The target is a TonB C-terminal domain-containing protein from Hyphomicrobiales.

Target sequence: MPTEGGDELLSYKEIVFGLLERAKQYPQSARERGAHGSAVVSFTLNDAGDLTNVSLLQSSGETDLDIESLALVSRAAPFPRPPLGAQRSFAAEITFGLERND

Starting minibinder sequence: QTITATTTIRLFVLDPDGPDETGYFFRRLYRRYKNGKVNPRNLARLIRKEIKMLKKKKGKSKKEKRLIKLLIRILKALIKFIRKKAQ

Computed backbone of the complex, before any changes:
Amino acid sequence: MPTEGGDELLSYKEIVFGLLERAKQYPQSARERGAHGSAVVSFTLNDAGDLTNVSLLQSSGETDLDIESLALVSRAAPFPRPPLGAQRSFAAEITFGLERND
Amino acid sequence: QTITATTTIRLFVLDPDGPDETGYFFRRLYRRYKNGKVNPRNLARLIRKEIKMLKKKKGKSKKEKRLIKLLIRILKALIKFIRKKAQ
């Protein structure tokens, strides 16, 4: 059944997001230190879906979280081939949060 | 006591088919640049790449053409500001 605004088909952005979500983790060493923060990583995919440019745009303030942010994007590969006209440049803001529960 | 560790991802498309989303992403990073949390050389390089891609694109509608031109103006202003602060 075709949909004109439904959620039966995922956009390419949603597919990329899902792959990143599958690859996310919180490094154990950072957890043990109580380290937290947000990093921003930019990346570009070619016509085949290969990862071609990965850069750290914003440090989280913690080296192991920055390394993890870059590793997360690499770990999410391979990405499926982008459909014709899909954007292939992305930025991911990756937030590592700690929340005390009493 | 219990500590909950979370990893949250926000994904932004840097594409003229969504110029509002691209503009939002760069305005968000500009705010963080002012706070010293963004590598200005990498940001400037990314913005230059985005400007080049936008100049090659032609909007398919009057609205799209106007939004592309506005986004290019915003990105050029961000580059100029970032370069002056980085010097």

All structures and binding effects described here are computed predictions, not measurements.

The first variant, F25Y/K37L/R45L/M53L, is predicted to be neutral relative to the starting design, which remains the reference, the best design so far. F25, in the binder's first helix, lies against target V40, L57 and A91. In the variant the binder shifts on the target, and Y25 holds no lasting contact. The other three positions make none before or after. The contacts do not explain why losing this hydrophobic packing has no net cost.

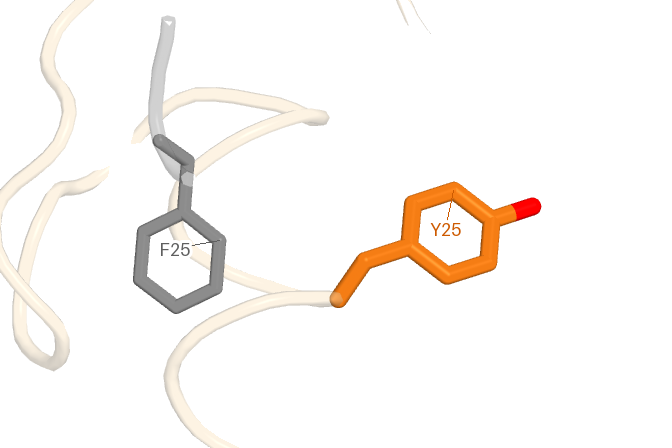
F25Y, with the old binder laid onto the new pose; close-ups show the old side chain in gray, the new in orange and target residues in blue, though none is near enough here. Only one of the repeated predictions is pictured each time, with dashes for its possible hydrogen bonds; the discussion ignores those that don't recur across predictions.

I9V/R10Q/L29M/L46A also leaves predicted binding about the same and is set aside. On the binder's strand, the shorter V9 keeps target F17 and L20 but no longer reaches K24 and L72. Q10 preserves the backbone hydrogen bond to target E93, and M29 still meets target V40. In the second helix, A46 gains contact with target L57 and K49 bonds to target T44, which may offset the lost packing.

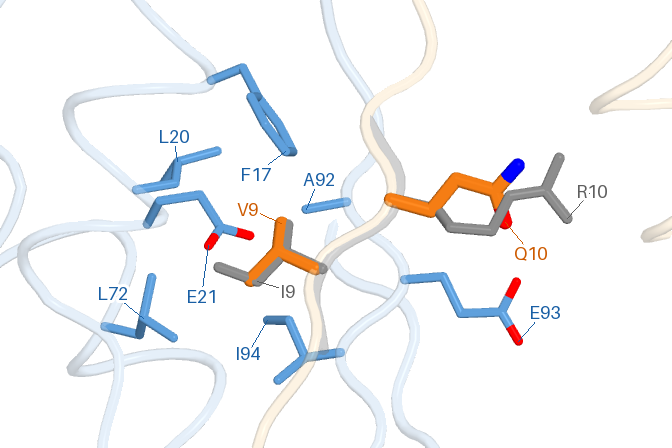
I9V and R10Q, with target F17, L20, L72 and E93 among the residues shown.

With E50I, the modelled interface improves, and this variant becomes the reference. The glutamate, in the second helix, has no steady partner on the target, and isoleucine only grazes target S89. Elsewhere, binder D15 gains a salt bridge to target R88 and binder K49 a hydrogen bond to target T44, while binder V13 leaves target Q87. With so little direct contact, the benefit of replacing a charge with a hydrophobic group may come from how the helix settles.

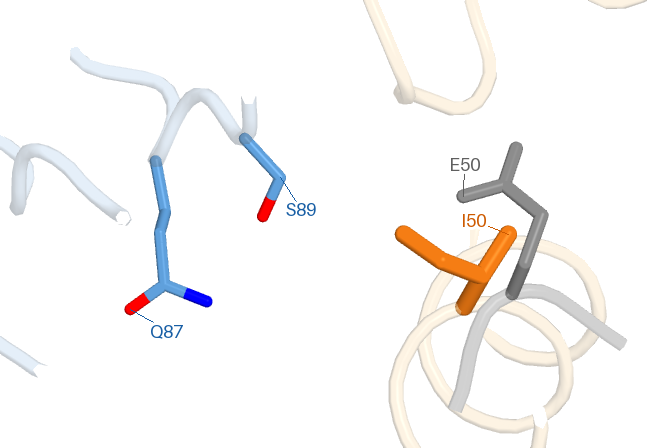
E50I beside target Q87 and S89.

R28H, in the first helix, is predicted to be neutral and is not kept. Arginine's salt bridge to target E93 becomes a hydrogen bond from histidine, and binder L29 gains contact with target L57. A full positive charge therefore seems unnecessary at this position.

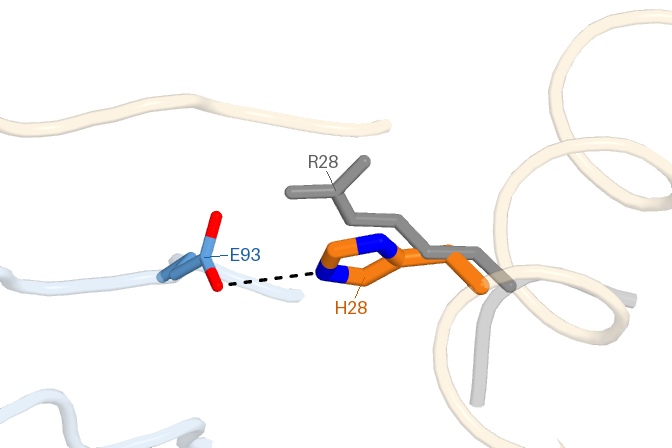
R28H and target E93.

L11F/F12Y is predicted to strengthen binding greatly and becomes the reference. Binder L11 points from the strand into a largely hydrophobic pocket formed by target K13, V16, F17, L20, F43, F90 and A92. Phenylalanine keeps these neighbors except A92, though the backbone hydrogen bond to target K13 goes. Y12 retains its backbone pairing with target A91 and now also rests against that residue. Binder L29 gains contact with target V40 and L57, while binder E21 loses its salt bridge to target K13.

A larger aromatic ring plausibly fills a pocket lined with phenylalanines better than leucine does. The two mutations arrive together, however, so neither can take the credit alone.

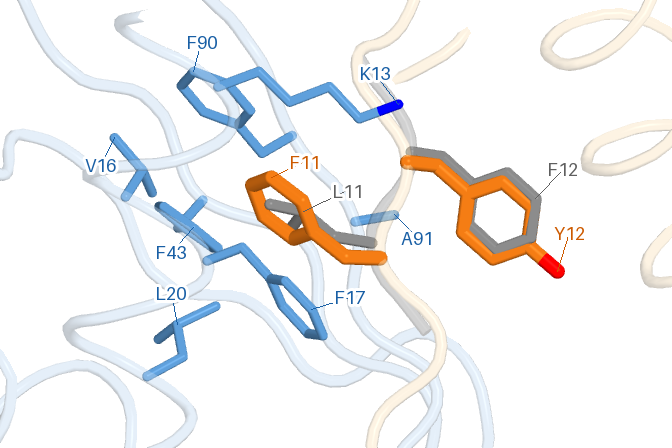
L11F and F12Y among target K13, V16, F17, L20, F43, F90 and A91.

Y12F/V13I/F25L/L29F is predicted to be strongly deleterious and is discarded. In the reference, Y12 pairs with target A91, V13 touches target K13 and F90, and F25 and L29 share the hydrophobic patch at target V40 and L57. The variant cannot be placed reliably on the target, so its contacts are unknown. Each exchange looks conservative, but reshaping the strand and helix surfaces at once may be more than the fit can absorb.

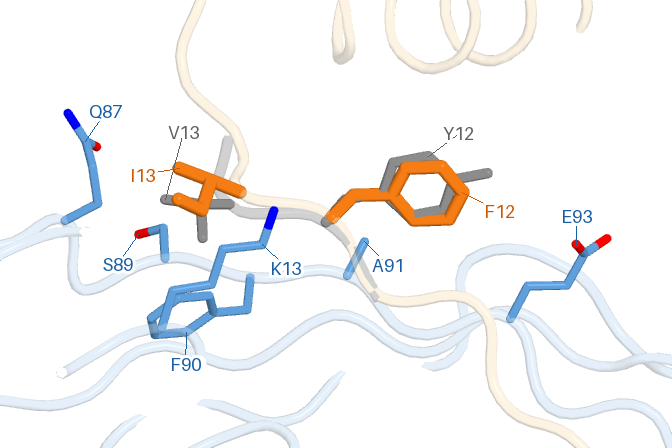
V13I and Y12F, with target residues including K13, F90 and A91.

Predicted binding also weakens sharply with T2N/R28K, so the reference stands. T2, at the start of the binder's strand, pairs through its backbone with target N101, and R28 forms the salt bridge to target E93. Again, no trustworthy placement emerges. Lysine keeps the charge and histidine is tolerated at position 28, so some suspicion falls on N2, since asparagine favors strands less than threonine does. The pair cannot settle the question.

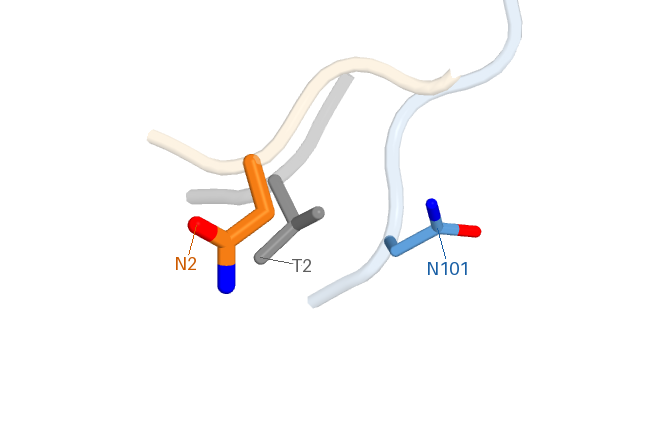
T2N next to target N101.

Q1E/V13L is predicted to bind far more weakly and is dropped. At the binder's N terminus, E1 turns a hydrogen bond with target R100 into a salt bridge. On the strand, L13 keeps target F90 but loses valine's contact with target K13. Leucine may fit poorly between those residues, and a charge pair at a chain end may offer little in return.

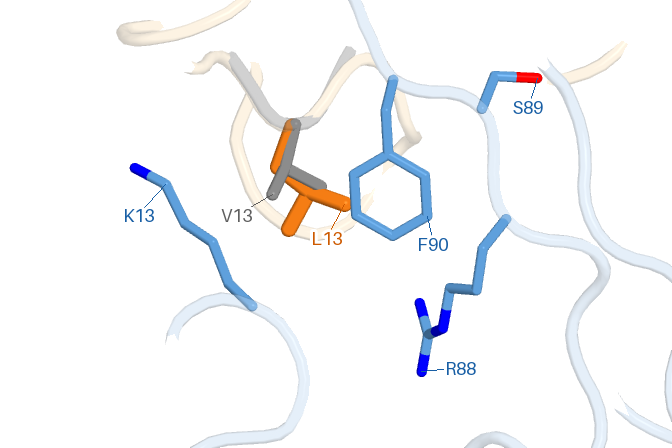
V13L with target K13, R88, S89 and F90.

The modelled interface deteriorates with Q1I/I3V/V13L/R28Y, which is likewise dropped. I1 lies against target R100 instead of hydrogen bonding to it, V3 stays on target L98, and Y28 replaces the salt bridge to target E93 with a hydrogen bond. L13 touches target R88 and F90 but again loses target K13, and binder I9 leaves target L72.

New salt bridges from binder R10 and E21, to target E93 and K13 respectively, do not rescue the variant. V13L is common to this setback and the previous one, which makes it a suspect without isolating it.

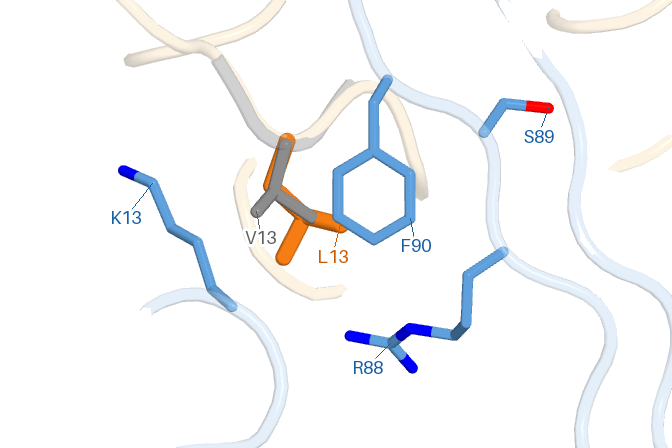
V13L in this variant, beside target K13, R88, S89 and F90.

R32N alone is predicted to weaken binding greatly and is not kept. In the first helix, R32 hydrogen bonds to target Q58, and asparagine keeps that bond while adding close contact. Elsewhere, binder L29 loses target L57 and binder K49 loses its bond to target T44, although binder D15 gains contacts with target Q87 and R88. The local contacts do not explain the penalty. Asparagine is a poor helix former and may disturb how the helices sit.

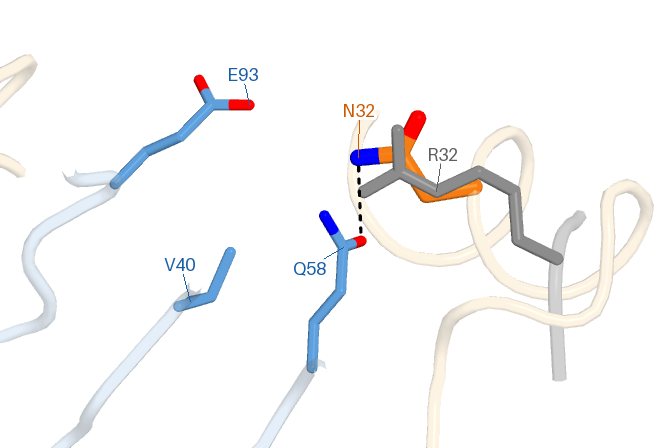
R32N near target V40, Q58 and E93.

K37F/K49G is predicted to be strongly deleterious, leaving the reference unchanged. K37, in the loop between the first two helices, pairs through its backbone with target S59, and K49 hydrogen bonds to target T44. The variant has no dependable bound structure. Glycine removes a bonding side chain and tends to loosen helices, while phenylalanine could alter the loop, so either may contribute.

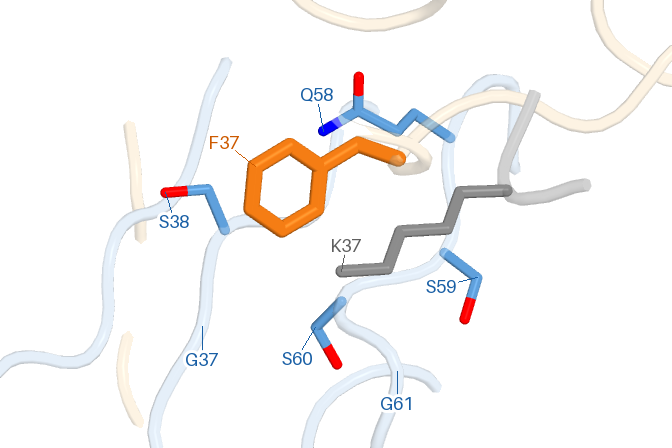
K37F, with the variant laid onto the earlier design's pose, near target residues including Q58, S59 and S60.

V13A/G18N/K52R/G59N is predicted to bind more tightly and becomes the reference. Despite its size, A13 keeps both of valine's partners, target K13 and F90. The loop positions 18 and 59 and the helical position 52 have no lasting target contact before or after. Binder F11 now reaches target A92 and binder E21 recovers its salt bridge to target K13, while binder I9 loses target L72.

A smaller residue at position 13 may let the strand settle more comfortably, which would fit the setbacks in variants carrying leucine or isoleucine there. Indirect effects of the other three mutations remain possible.

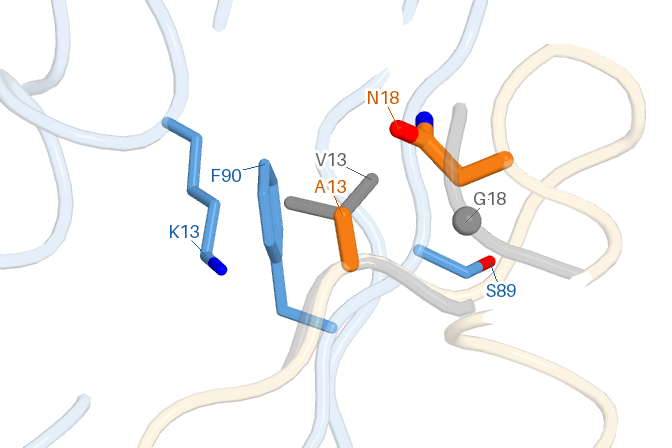
V13A and G18N, with target K13, S89 and F90.

T2K/L43W is predicted to weaken binding and is set aside. K2 preserves the backbone pairing with target N101, and W43, in the binder's second helix, only brushes target L57, as leucine does. The losses lie nearby: binder R32 and V38 both let go of target Q58, and binder N42 touches target S55 without its former hydrogen bond. The bulky tryptophan may displace this region, though a cost from K2 cannot be excluded.

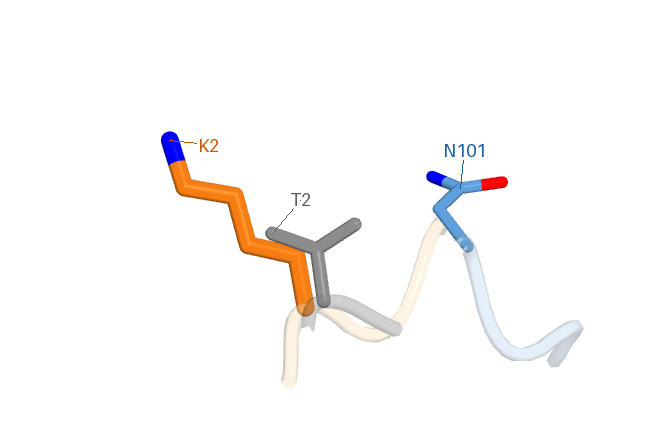
T2K beside target N101.

T4Q/I9F makes little difference to predicted binding and is not carried forward. Q4 keeps the backbone pairing with target E99 but loses threonine's hydrogen bond to target N101. F9 gives up target F17, retains L20 and K24, and adds target E21, L72 and I94. Position 9 seems to accept hydrophobic side chains of several sizes, and touching more residues brings no net gain in this pair.

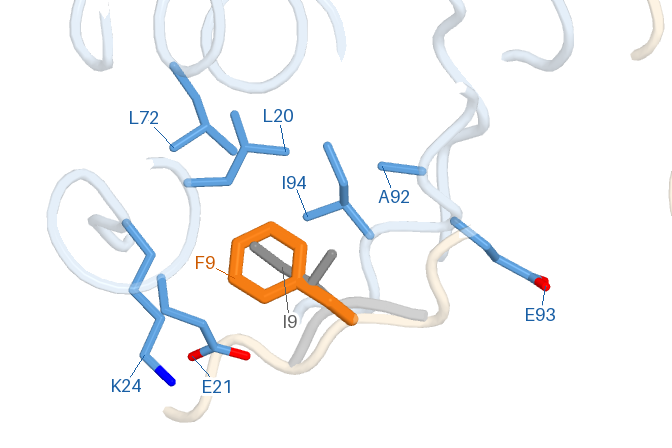
I9F among target residues including L20, E21, K24, L72 and I94.

The strand mutation R10T is predicted to be neutral, so the reference keeps arginine. Both residues make the backbone hydrogen bond to target E93, and binder R32 adds some contact with target Q58. As with the earlier glutamine, the pairing survives a change of side chain, suggesting that position 10 contributes mainly through its backbone.

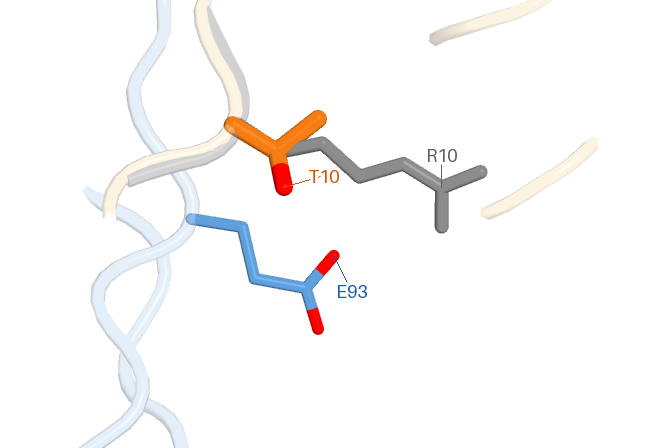
R10T and target E93.

R32F leaves predicted binding essentially unchanged and is not adopted. In the current reference, R32 both hydrogen bonds to target Q58 and forms a salt bridge with target E93, whereas phenylalanine merely skims Q58. Those polar contacts thus appear dispensable. The earlier R32N penalty more likely reflects something about asparagine, such as its poor fit to a helix, than the loss of charge.

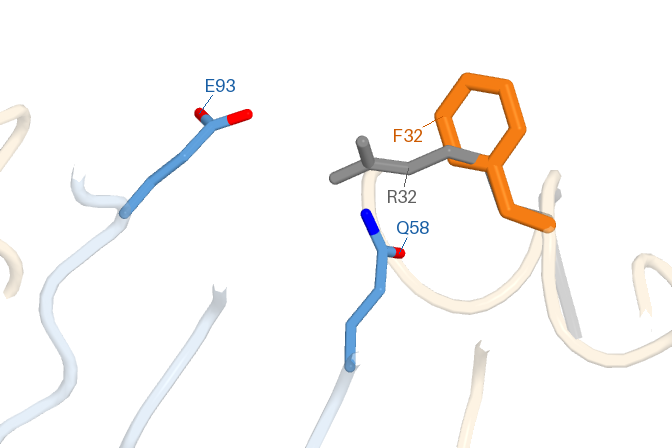
R32F with target Q58 and E93.

With E21Y/L46N, the modelled interface deteriorates severely, and the variant is discarded. Binder E21, in the first helix, loses its salt bridge to target K13, and tyrosine finds no steady replacement. N46 still meets target L57 but sets a polar amide against a hydrophobic side chain. Binder R32, N39 and N42 lose their hydrogen bonds to target Q58, L57 and S55, respectively.

The salt bridge also disappears in the beneficial L11F/F12Y variant, so disruption around target L57 may matter more. Alanine at position 46 appears in a neutral variant, hinting at polarity or helix preference rather than size, but neither mutation is tested alone.

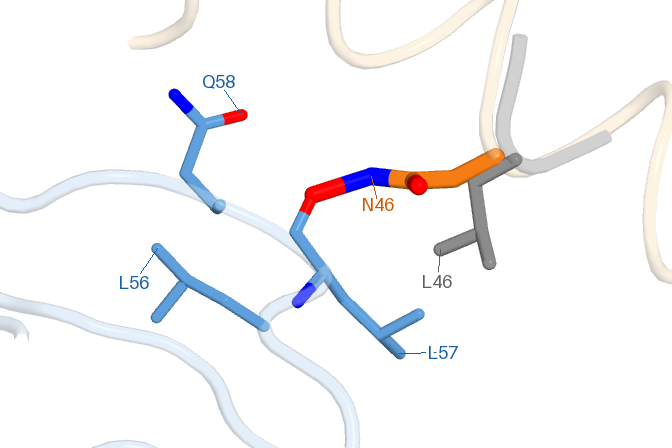
L46N, with the old binder laid onto the new pose, beside target L56, L57 and Q58.

A5D/R28A is predicted to be neutral, and the reference stays. On the strand, D5 keeps target Y26 but loses target R31, forming no salt bridge despite the opposite charges. A28 gives up the salt bridge to target E93. Binder T6 and T7 gain hydrogen bonds to the backbone of target G97, while T7 loses its packing against target K24 and its bond to target Q25. These changes may balance, and arginine at position 28 again looks optional.

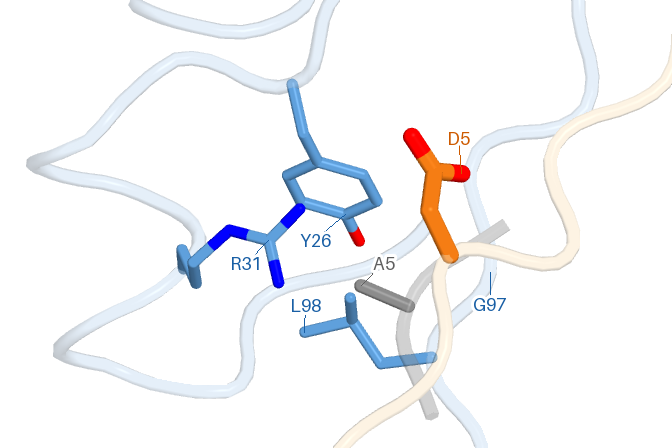
A5D with target Y26, R31, G97 and L98.

The best design overall is L11F/F12Y/V13A/G18N/E50I/K52R/G59N. It is predicted to bind far more tightly than the starting design, with a confidently modelled interface.

Final sequence: QTITATTTIRFYALDPDNPDETGYFFRRLYRRYKNGKVNPRNLARLIRKIIRMLKKKKNKSKKEKRLIKLLIRILKALIKFIRKKAQ

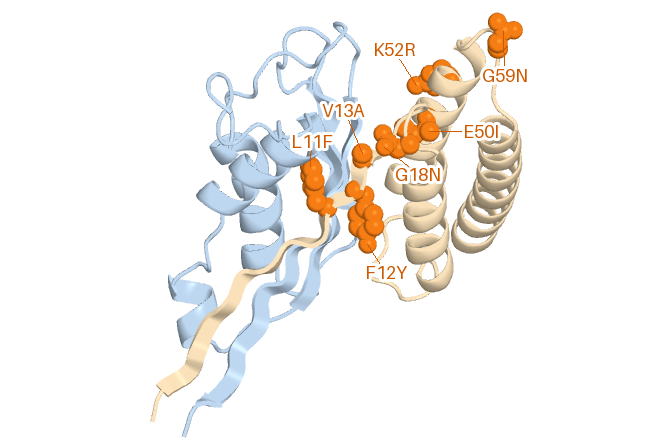
The final complex, with the target in pale blue, the binder in pale orange and side chains that differ from the start as orange spheres.

For this target, the predictions favor a binder strand that pairs along target residues S89 to N101, using the backbones of the even binder positions from 2 to 14. The residues between them supply much of the packing. Position 9 accepts several hydrophobic side chains. The largest predicted gain comes from phenylalanine at 11, in the pocket around target F17, F43 and F90, together with tyrosine at 12. A small residue appears to suit position 13.

Beyond the strand, the favored design covers target L57 with hydrophobic residues at binder positions 25, 29 and 46, and prefers isoleucine to glutamate at 50. Binder K37 and N39 pair through their backbones with target S59 and L57, while binder E21, N42 and K49 provide polar contacts to target K13, S55 and T44. The arginines at binder positions 10, 28 and 32 can each be replaced without predicted loss, though not by just any residue.

The clearest thing to avoid is asparagine at binder position 32. On the less certain evidence of combined mutations, the predictions also disfavor leucine or isoleucine at 13, replacing threonine at 2, and putting tryptophan at 43, asparagine at 46 or glycine at 49.